# Minibinder design against 7-carboxy-7-deazaguanine synthase

The target is 7-carboxy-7-deazaguanine synthase (QueE) from Hyperthermus butylicus.

Target sequence: MSRSARRKTSALNTVLRVVEVFASIQGEGPFTGTYSVFVRLAGCNLRCPFCDTRYAWSLEAGKPLGVEELVEEIARYEPSLVVITGGEPLLQRHPLNSLVEGLESLGLRVQLETNGILPAPARDEQLWRVYHVVSPKDVPVRVPGAKLHPSWVDYARATGRAWFKFLVANEQHVREVAEYVAKLGIPRSRVYIMPLTPEKLDMKELLELHSRIASLAVKWRLNFSPRLHLLVQLP

Starting minibinder: SDEFKKRFEEVVRKMEELIRRYEETGDEKYLEEALRLAEEAVRLARESGDPELISYALNLLSIALLLLYELTGDPSFLEEADRVLEEAMKIWEEH

Structure prediction before any mutation:
Amino acid sequence: MSRSARRKTSALNTVLRVVEVFASIQGEGPFTGTYSVFVRLAGCNLRCPFCDTRYAWSLEAGKPLGVEELVEEIARYEPSLVVITGGEPLLQRHPLNSLVEGLESLGLRVQLETNGILPAPARDEQLWRVYHVVSPKDVPVRVPGAKLHPSWVDYARATGRAWFKFLVANEQHVREVAEYVAKLGIPRSRVYIMPLTPEKLDMKELLELHSRIASLAVKWRLNFSPRLHLLVQLP
Amino acid sequence: SDEFKKRFEEVVRKMEELIRRYEETGDEKYLEEALRLAEEAVRLARESGDPELISYALNLLSIALLLLYELTGDPSFLEEADRVLEEAMKIWEEH
Repeated sequence: MSRSARRKTSALNTVLRVVEVFASIQGEGPFTGTYSVFVRLAGCNLRCPFCDTRYAWSLEAGKPLGVEELVEEIARYEPSLVVITGGEPLLQRHPLNSLVEGLESLGLRVQLETNGILPAPARDEQLWRVYHVVSPKDVPVRVPGAKLHPSWVDYARATGRAWFKFLVANEQHVREVAEYVAKLGIPRSRVYIMPLTPEKLDMKELLELHSRIASLAVKWRLNFSPRLHLLVQLP
Repeated sequence: SDEFKKRFEEVVRKMEELIRRYEETGDEKYLEEALRLAEEAVRLARESGDPELISYALNLLSIALLLLYELTGDPSFLEEADRVLEEAMKIWEEH
């Protein structure tokens, strides 16, 4: 079996490298509070120092699963939302489009989480029709090599199905976000600021950080994203 | 300079188009050429001496390598992707 035939078989069988599938609450962004099934895909094109899912960085961290099997597993949870996250899910774009097709055929609502370095969906992709929460890592946190692909702004404008979520620790970060989104033409209604949580905070510190960032969101007329799952101690 | 930046941007645009064609066709040839262009982007970035440009080019190179690992199963692509991502972090930290 040639290398080409092996690759063709993988794409045709539509296999994803999956780290974990679990039920929880969407704790971040526009769908905060929604009963969700999370599908964490392996592989990431960034090494963010604040990443809380480092175990998903390597593509080898994922178990190969067929898309049809995965759809059936997800459906058994009866989710109100399917959250596809990772790593960076768009590294597995082809089988991801097949997963989205399967989930949509069952009437399941899908949200993708992405760092936005790879381009936004094209009109002929199944991903075009789902929701996206884009978390740029170039501003204010300045992760090396992170650059938001400009197509995400065009996609958000054309479809209304993308929001932009930024990690912030203080008001200077919020100012940088405000300047960044204004320059790109991203309306404030599509922008969330979220606390940049250090690896180890006790609950009091976590609440104080949430309070401070929420107050800044009001001051700057931006949406606030909690990390609700951390506050309520869910995965 | 401005000319290096324009050349770099053109190389990146072409690389992204090749990745899109690979995603549409499954033809390894497009991804192999995208890798070559990502390597050229790194060379151009290093010539510029700009740490931000170098880190960005290394990120682009990691994408091509990770896609080649997914396509071929050859662990050397994964190992190299890890190395270039570590280099990007090191350059930034020294900055």

All structures and binding outcomes here are computed predictions, with no measurements behind them.

## Helix 1 and the surface around target H149

The first mutant makes one change to the binder, E16L, replacing a helix 1 glutamate that grazes target H149. The predicted outcome for binding is essentially no change. The leucine finds no lasting partner. The binder shifts, gaining a salt bridge from its E23 to target R93 but losing the hydrogen bond from its N59 to the backbone of target N45, and these effects may cancel. The starting design remains the current lead.

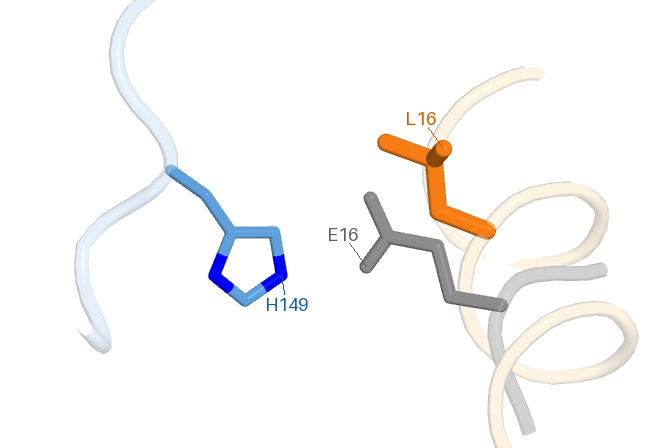
E16L beside target H149, with the old side chain in gray, the new one in orange and the target in blue. The close-ups each come from a single predicted structure, whose polar contacts are dashed; the discussion ignores those that don't recur across predictions.

E16L/L60M/F77Y repeats that change and adds two, in helices 3 and 4, where the old residues make no regular contact with the target. Introducing the set raises predicted affinity, and it becomes the current lead. Binder M60 rests on target G145, while L16 and Y77 stay unengaged. The binder moves, bringing its R20 against target P119. Since E16L alone is neutral, at least one of the added changes probably matters.

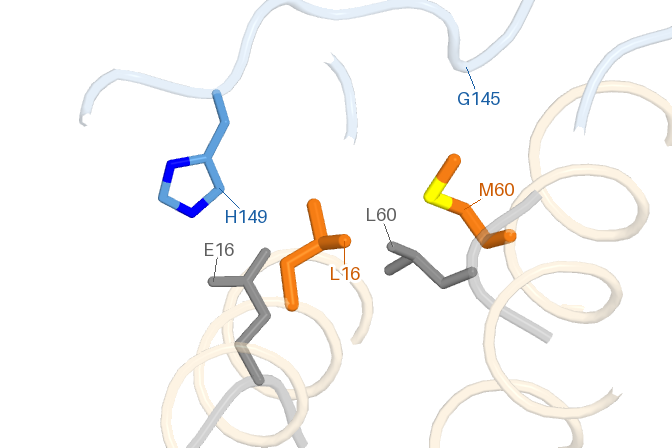
L60M and E16L with target G145 and H149.

## Helices 3 and 4 and the target's N45 loop

I63T/L85Q/E86Y alters three engaged binder residues: I63 lies against target N45, L85 covers target N45, L46 and R47, and E86 pairs with the charge of R47. Adding these changes should make binding weaker, so they are dropped. Binder T63 hydrogen-bonds to target N45, and Q85 to target R47 and the C44 backbone, but Y86 has no partner. Polar groups must shed water to bond, so the new bonds may not repay the lost hydrophobic cover and salt bridge.

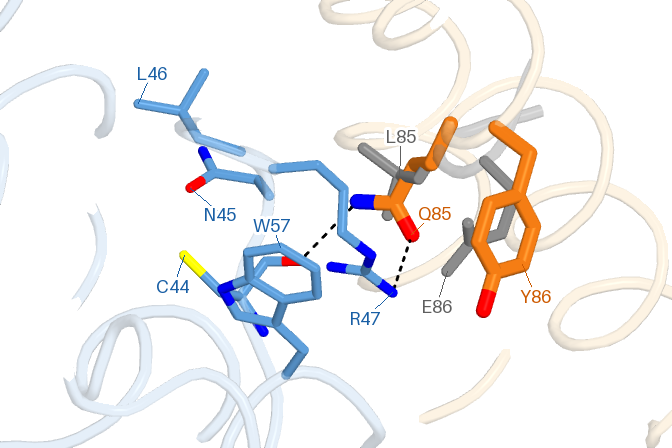
L85Q and E86Y with target C44, N45, L46, R47 and W57.

In E23M/Y56W/E70Y, the old E23 forms a salt bridge with target R93, Y56 lies on target P144 and G145, and E70 skims target L91, H94 and P95. Should these changes be made, recognition of the target is expected to continue about unaltered, and the current lead stays. Binder M23 touches target R93 and L118, W56 extends to target K147, and Y70 bonds to the backbone of target L12 and V15. Losses, including the salt bridge to R93, may offset these gains.

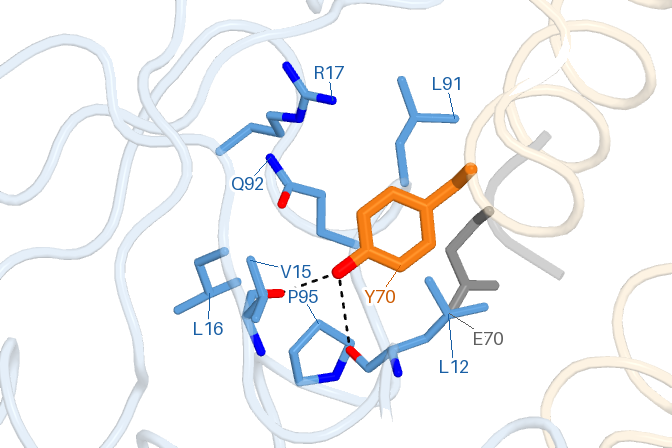
E70Y among target L12, V15, R17, Q92 and P95.

M60L/L68W/S76E/M89W replaces the methionine on target G145, two residues with no regular target contact, and helix 4's M89, which touches target R47 and W57. The modelled interaction gains strength, and this mutant becomes the current lead. Binder W89 spreads over target P49, V143 and P144, while L60, W68 and E76 stay clear. The binder resettles, and its R20 forms salt bridges with target D124 and E125. A broad indole ring suits proline and valine surfaces, making W89 a plausible contributor, though it is not tested alone.

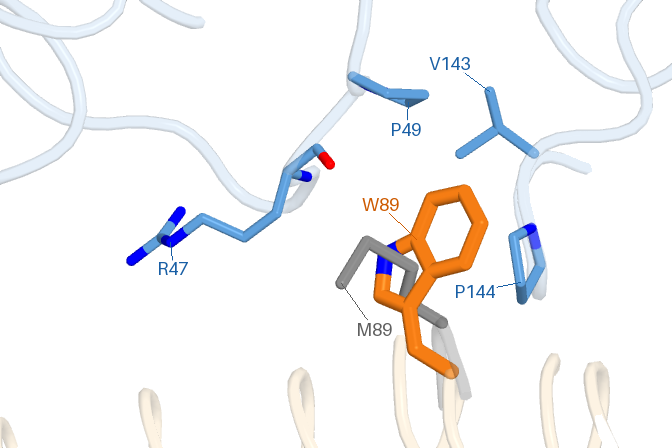
M89W with target R47, P49, V143 and P144, the old binder overlaid on the new pose.

Four changes come together in R20N/S55W/N59Q/D82E. Binder R20 pairs with target D124 and E125, S55 touches target P144, N59 hydrogen-bonds to target N45, and D82 pairs with target R47. The predicted outcome is a large decline in binding, and none is kept. The mutant cannot be placed reliably on the target, so its contacts are unknown. Removing a charge while enlarging three contacting side chains could spoil the fit in several ways.

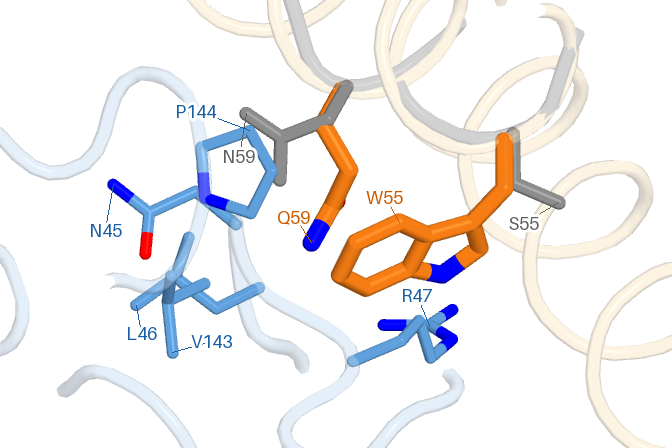
N59Q and S55W with target N45, L46, R47, V143 and P144, the old binder overlaid on the new pose.

Y56E/E70L/L71K lies within helix 3, where Y56 touches target K147, E70 forms a salt bridge with target R17, and L71 has no steady partner. Introducing it leaves predicted affinity about the same, so the current lead stands. Binder L70 meets target L59, while E56 only brushes target G145 and K147, and K71 stays free. A hydrophobic contact seems to compensate for the lost charge pair.

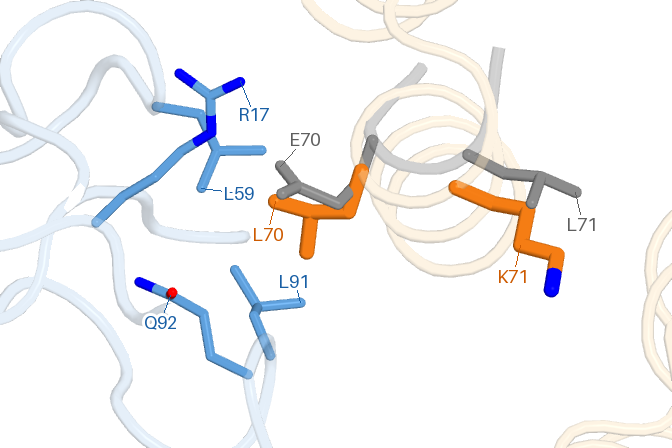
E70L and L71K with target R17, L59, L91 and Q92.

E24N/N59H/L67M/W92Q spans three helices. Binder E24 sits near the like charge of target D124, N59 bonds to target N45, L67 grazes target L91, and W92 lies on target R142 and P144 while bonding to the R142 backbone. Adding these changes should make binding far weaker, and they are discarded. No dependable bound arrangement emerges. Any relief of repulsion is perhaps outweighed by losing N59 or W92, but the effects cannot be separated.

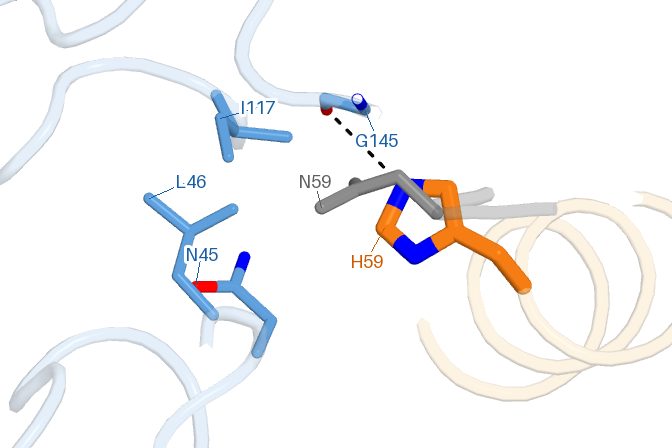
N59H with target N45, L46, I117 and G145.

## The patches around target P119 and S58

L16F/Y56E/E70L/L71K/L78F revisits the helix 3 trio, with its old contacts to target K147 and R17. It also replaces L16, which skims target L118, P119 and H149, and L78, which touches target E60. The modelled interaction gains strength, and all five changes enter the current lead. Binder F16 settles against the residues that leucine only skimmed, F78 meets target S58, and L70 touches target L59 and Q92. Because the trio alone is neutral, one or both phenylalanines probably help, perhaps through their broader surfaces.

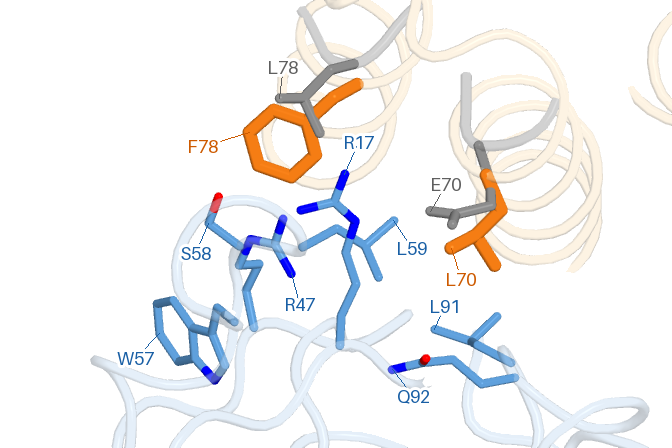
E70L and L78F with target R17, S58, L59 and Q92.

F16L/S62N/F78L takes those rings off the target's P119 patch and S58, and replaces helix 3's S62, which grazes target N45. The predicted outcome is no appreciable change, and the current lead is retained. Binder L16 and N62 make only glancing contact, and L78 returns to target E60. Salt bridges from binder E52 and E56 to target R142 and K147 appear and may compensate. The phenylalanines thus seem dispensable in this combination.

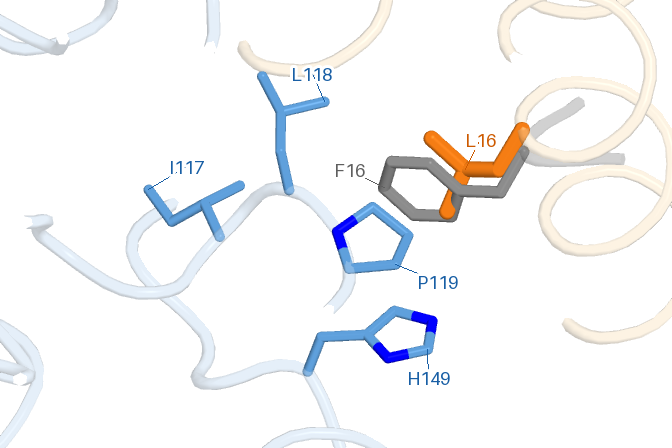
F16L with target I117, L118, P119 and H149.

F16E/F78L/A88Q removes the same rings and enlarges helix 4's A88, which sits on target P144. Introducing it sharply lowers predicted affinity, so it is set aside. Binder Q88 bonds to the backbone of target P144, and L78 touches target L59 and E60, but E16 hardly reaches target H149. Binder R20 also loses its salt bridge to target D124. Glutamate may suit the largely nonpolar patch poorly, yet E16L was neutral in the starting design, so the bulk of Q88 may also matter.

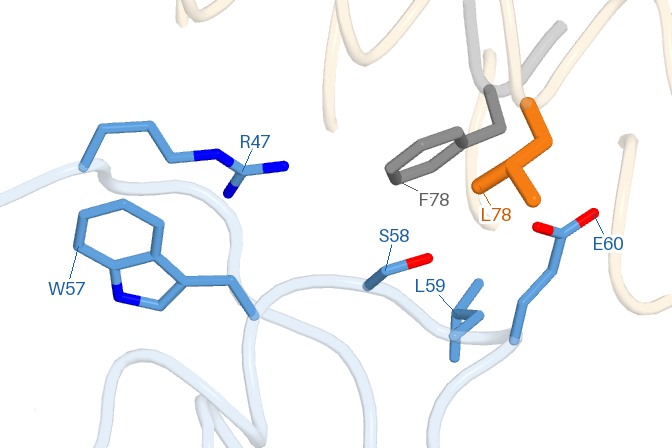
F78L with target R47, W57, S58, L59 and E60.

## The target's P144 loop and its surroundings

E28R/A88T reverses the charge of an unengaged helix 2 residue and replaces the alanine on target P144. Adding the pair should make binding slightly tighter, and it is carried forward in the current lead. Binder T88 still touches target P144, R28 has no steady partner, and F16 loses contact with target L118. These contacts do not explain the small gain.

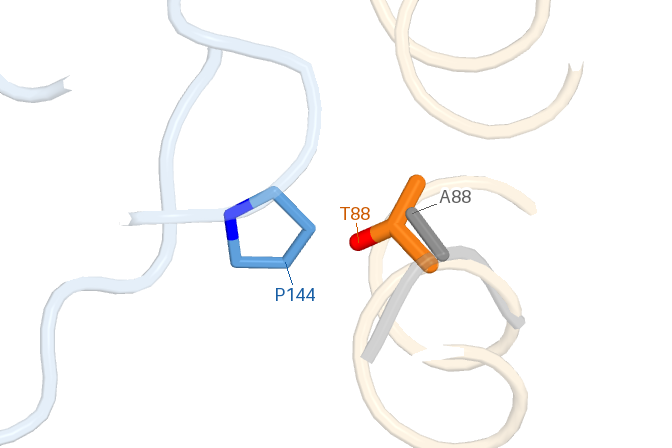
A88T beside target P144.

In F16L/E56Q, the old F16 lies on target P119 and H149, while E56 brushes target G145 and K147. Should both changes be made, recognition is predicted to deteriorate greatly, and neither is adopted. The model finds no trustworthy placement for the binder. Losing the ring may contribute, but F16L was tolerated earlier, so any such effect depends on the surrounding sequence.

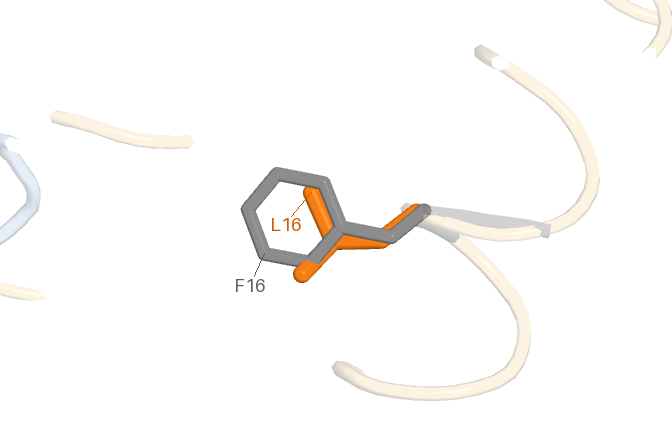
F16L with the old binder overlaid on the new pose and no target residue near enough to draw.

S55F puts a ring in place of the small helix 3 residue touching target P144. The modelled interaction loses a little strength against the current lead, so serine stays. Binder F55 still touches target P144, but W89 loses target V143 and R20 loses target D124. The extra bulk probably nudges other contacts out of position.

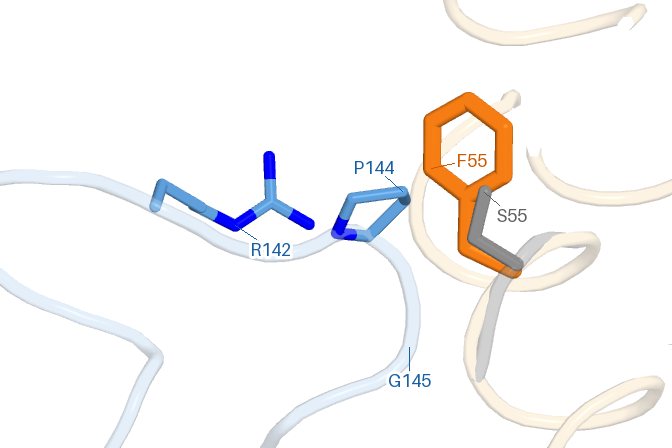
S55F with target R142, P144 and G145.

E56Q/F78L/T88A changes the binder residues that graze target G145 and K147, touch target S58 and rest on target P144, respectively. The predicted outcome is about no change, leaving the current lead in place. Binder Q56 meets target K147 and L78 meets target E60, perhaps balancing the looser contact of A88 and lost polar bonds from binder R20, E23 and N59.

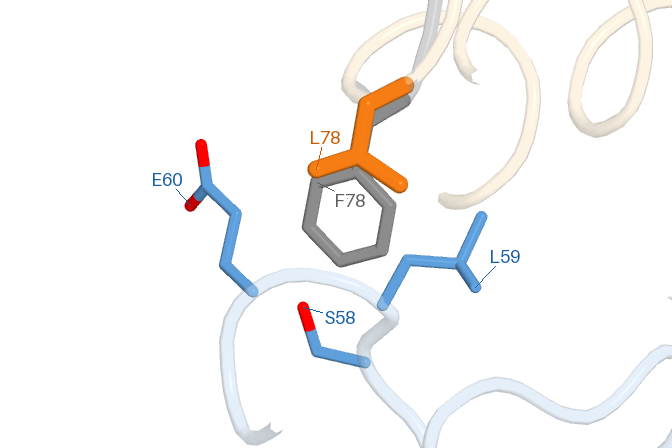
F78L with target S58, L59 and E60.

R28E/E56Q/T88A makes the same changes beside target K147 and P144, but keeps binder F78 and reverses the charge of the unengaged R28. Introducing it lowers predicted affinity, and it is not kept. Binder E28 has no regular partner, and Q56 and A88 behave as in the previous mutant, so the contacts leave the difference unexplained. A longer-range charge effect at position 28 is possible and would fit the slight gain with E28R/A88T.

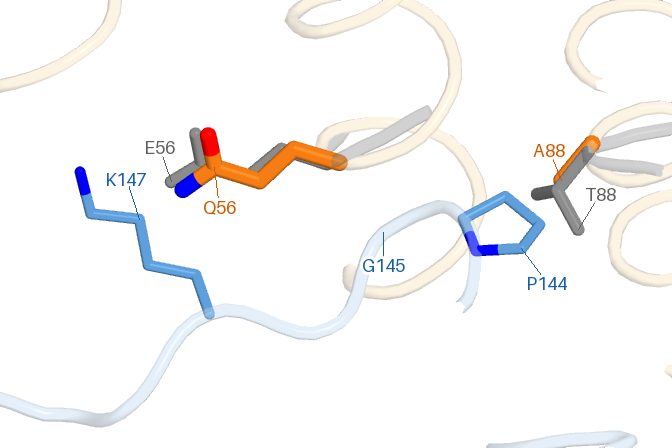
E56Q and T88A with target P144, G145 and K147.

R13E/S62N/T88A replaces an unengaged helix 1 arginine, the serine grazing target N45 and the threonine on target P144. Adding these changes should make binding weaker, so the current lead stands. Binder E13 hydrogen-bonds to target H149, and N62 to the backbone of target N45. However, A88 scarcely reaches target P144, R20 loses target D124, L66 leaves target N45, and W89 loses its bond to the backbone of target R47. The new bonds apparently do not cover these losses.

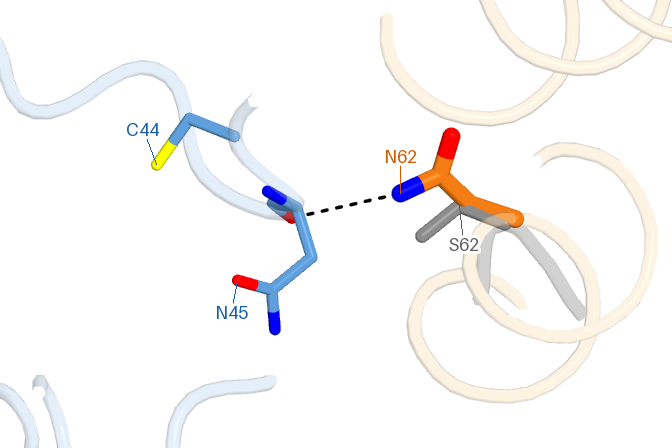
S62N with target C44 and N45.

## The whole interface

The best design overall is the lead established by E28R/A88T. It differs from the start by E16F/E28R/Y56E/L68W/E70L/L71K/S76E/F77Y/L78F/A88T/M89W and is predicted to bind far better, with a confidently modelled interface.

Final minibinder: SDEFKKRFEEVVRKMFELIRRYEETGDRKYLEEALRLAEEAVRLARESGDPELISEALNLLSIALLLWYLKTGDPEYFEEADRVLEETWKIWEEH

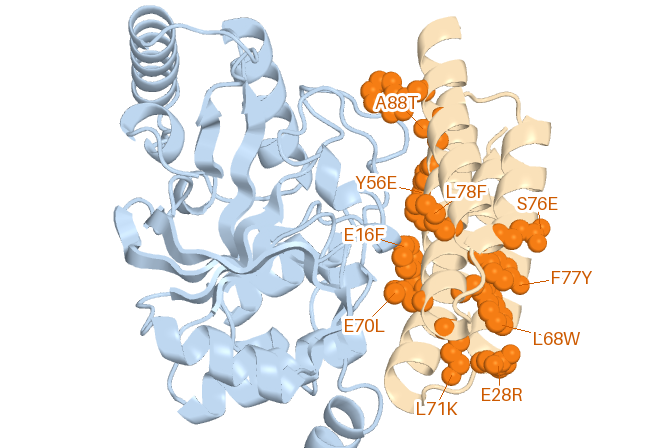
The final complex, with the target in pale blue, the binder in pale orange and side chains that differ from the start as orange spheres.

The predictions favor a central polar contact surrounded by hydrophobic ones. Binder N59 hydrogen-bonds to target N45, while the aliphatic I63, L66 and L85 close around that residue. Tryptophans at binder positions 89 and 92 cover target P49 and the R142 to P144 stretch, with small side chains nearby at 55 and 88. Binder Y69 and L70 lie against target L59. Phenylalanine is favored at 16, on target P119 and H149, though its value depends on context, and position 78 can take phenylalanine or leucine.

Complementary charges complete the modelled interface: binder R20 with target D124, E23 with target R93, and D82 with target R47. The predictions argue against bulk at 55. More tentatively, because the changes came in groups, they disfavor replacing N59 or W92, making 63 and 85 polar, and combining glutamate at 16 with glutamine at 88. They favor keeping established packing and salt bridges over trading them for extra hydrogen bonds.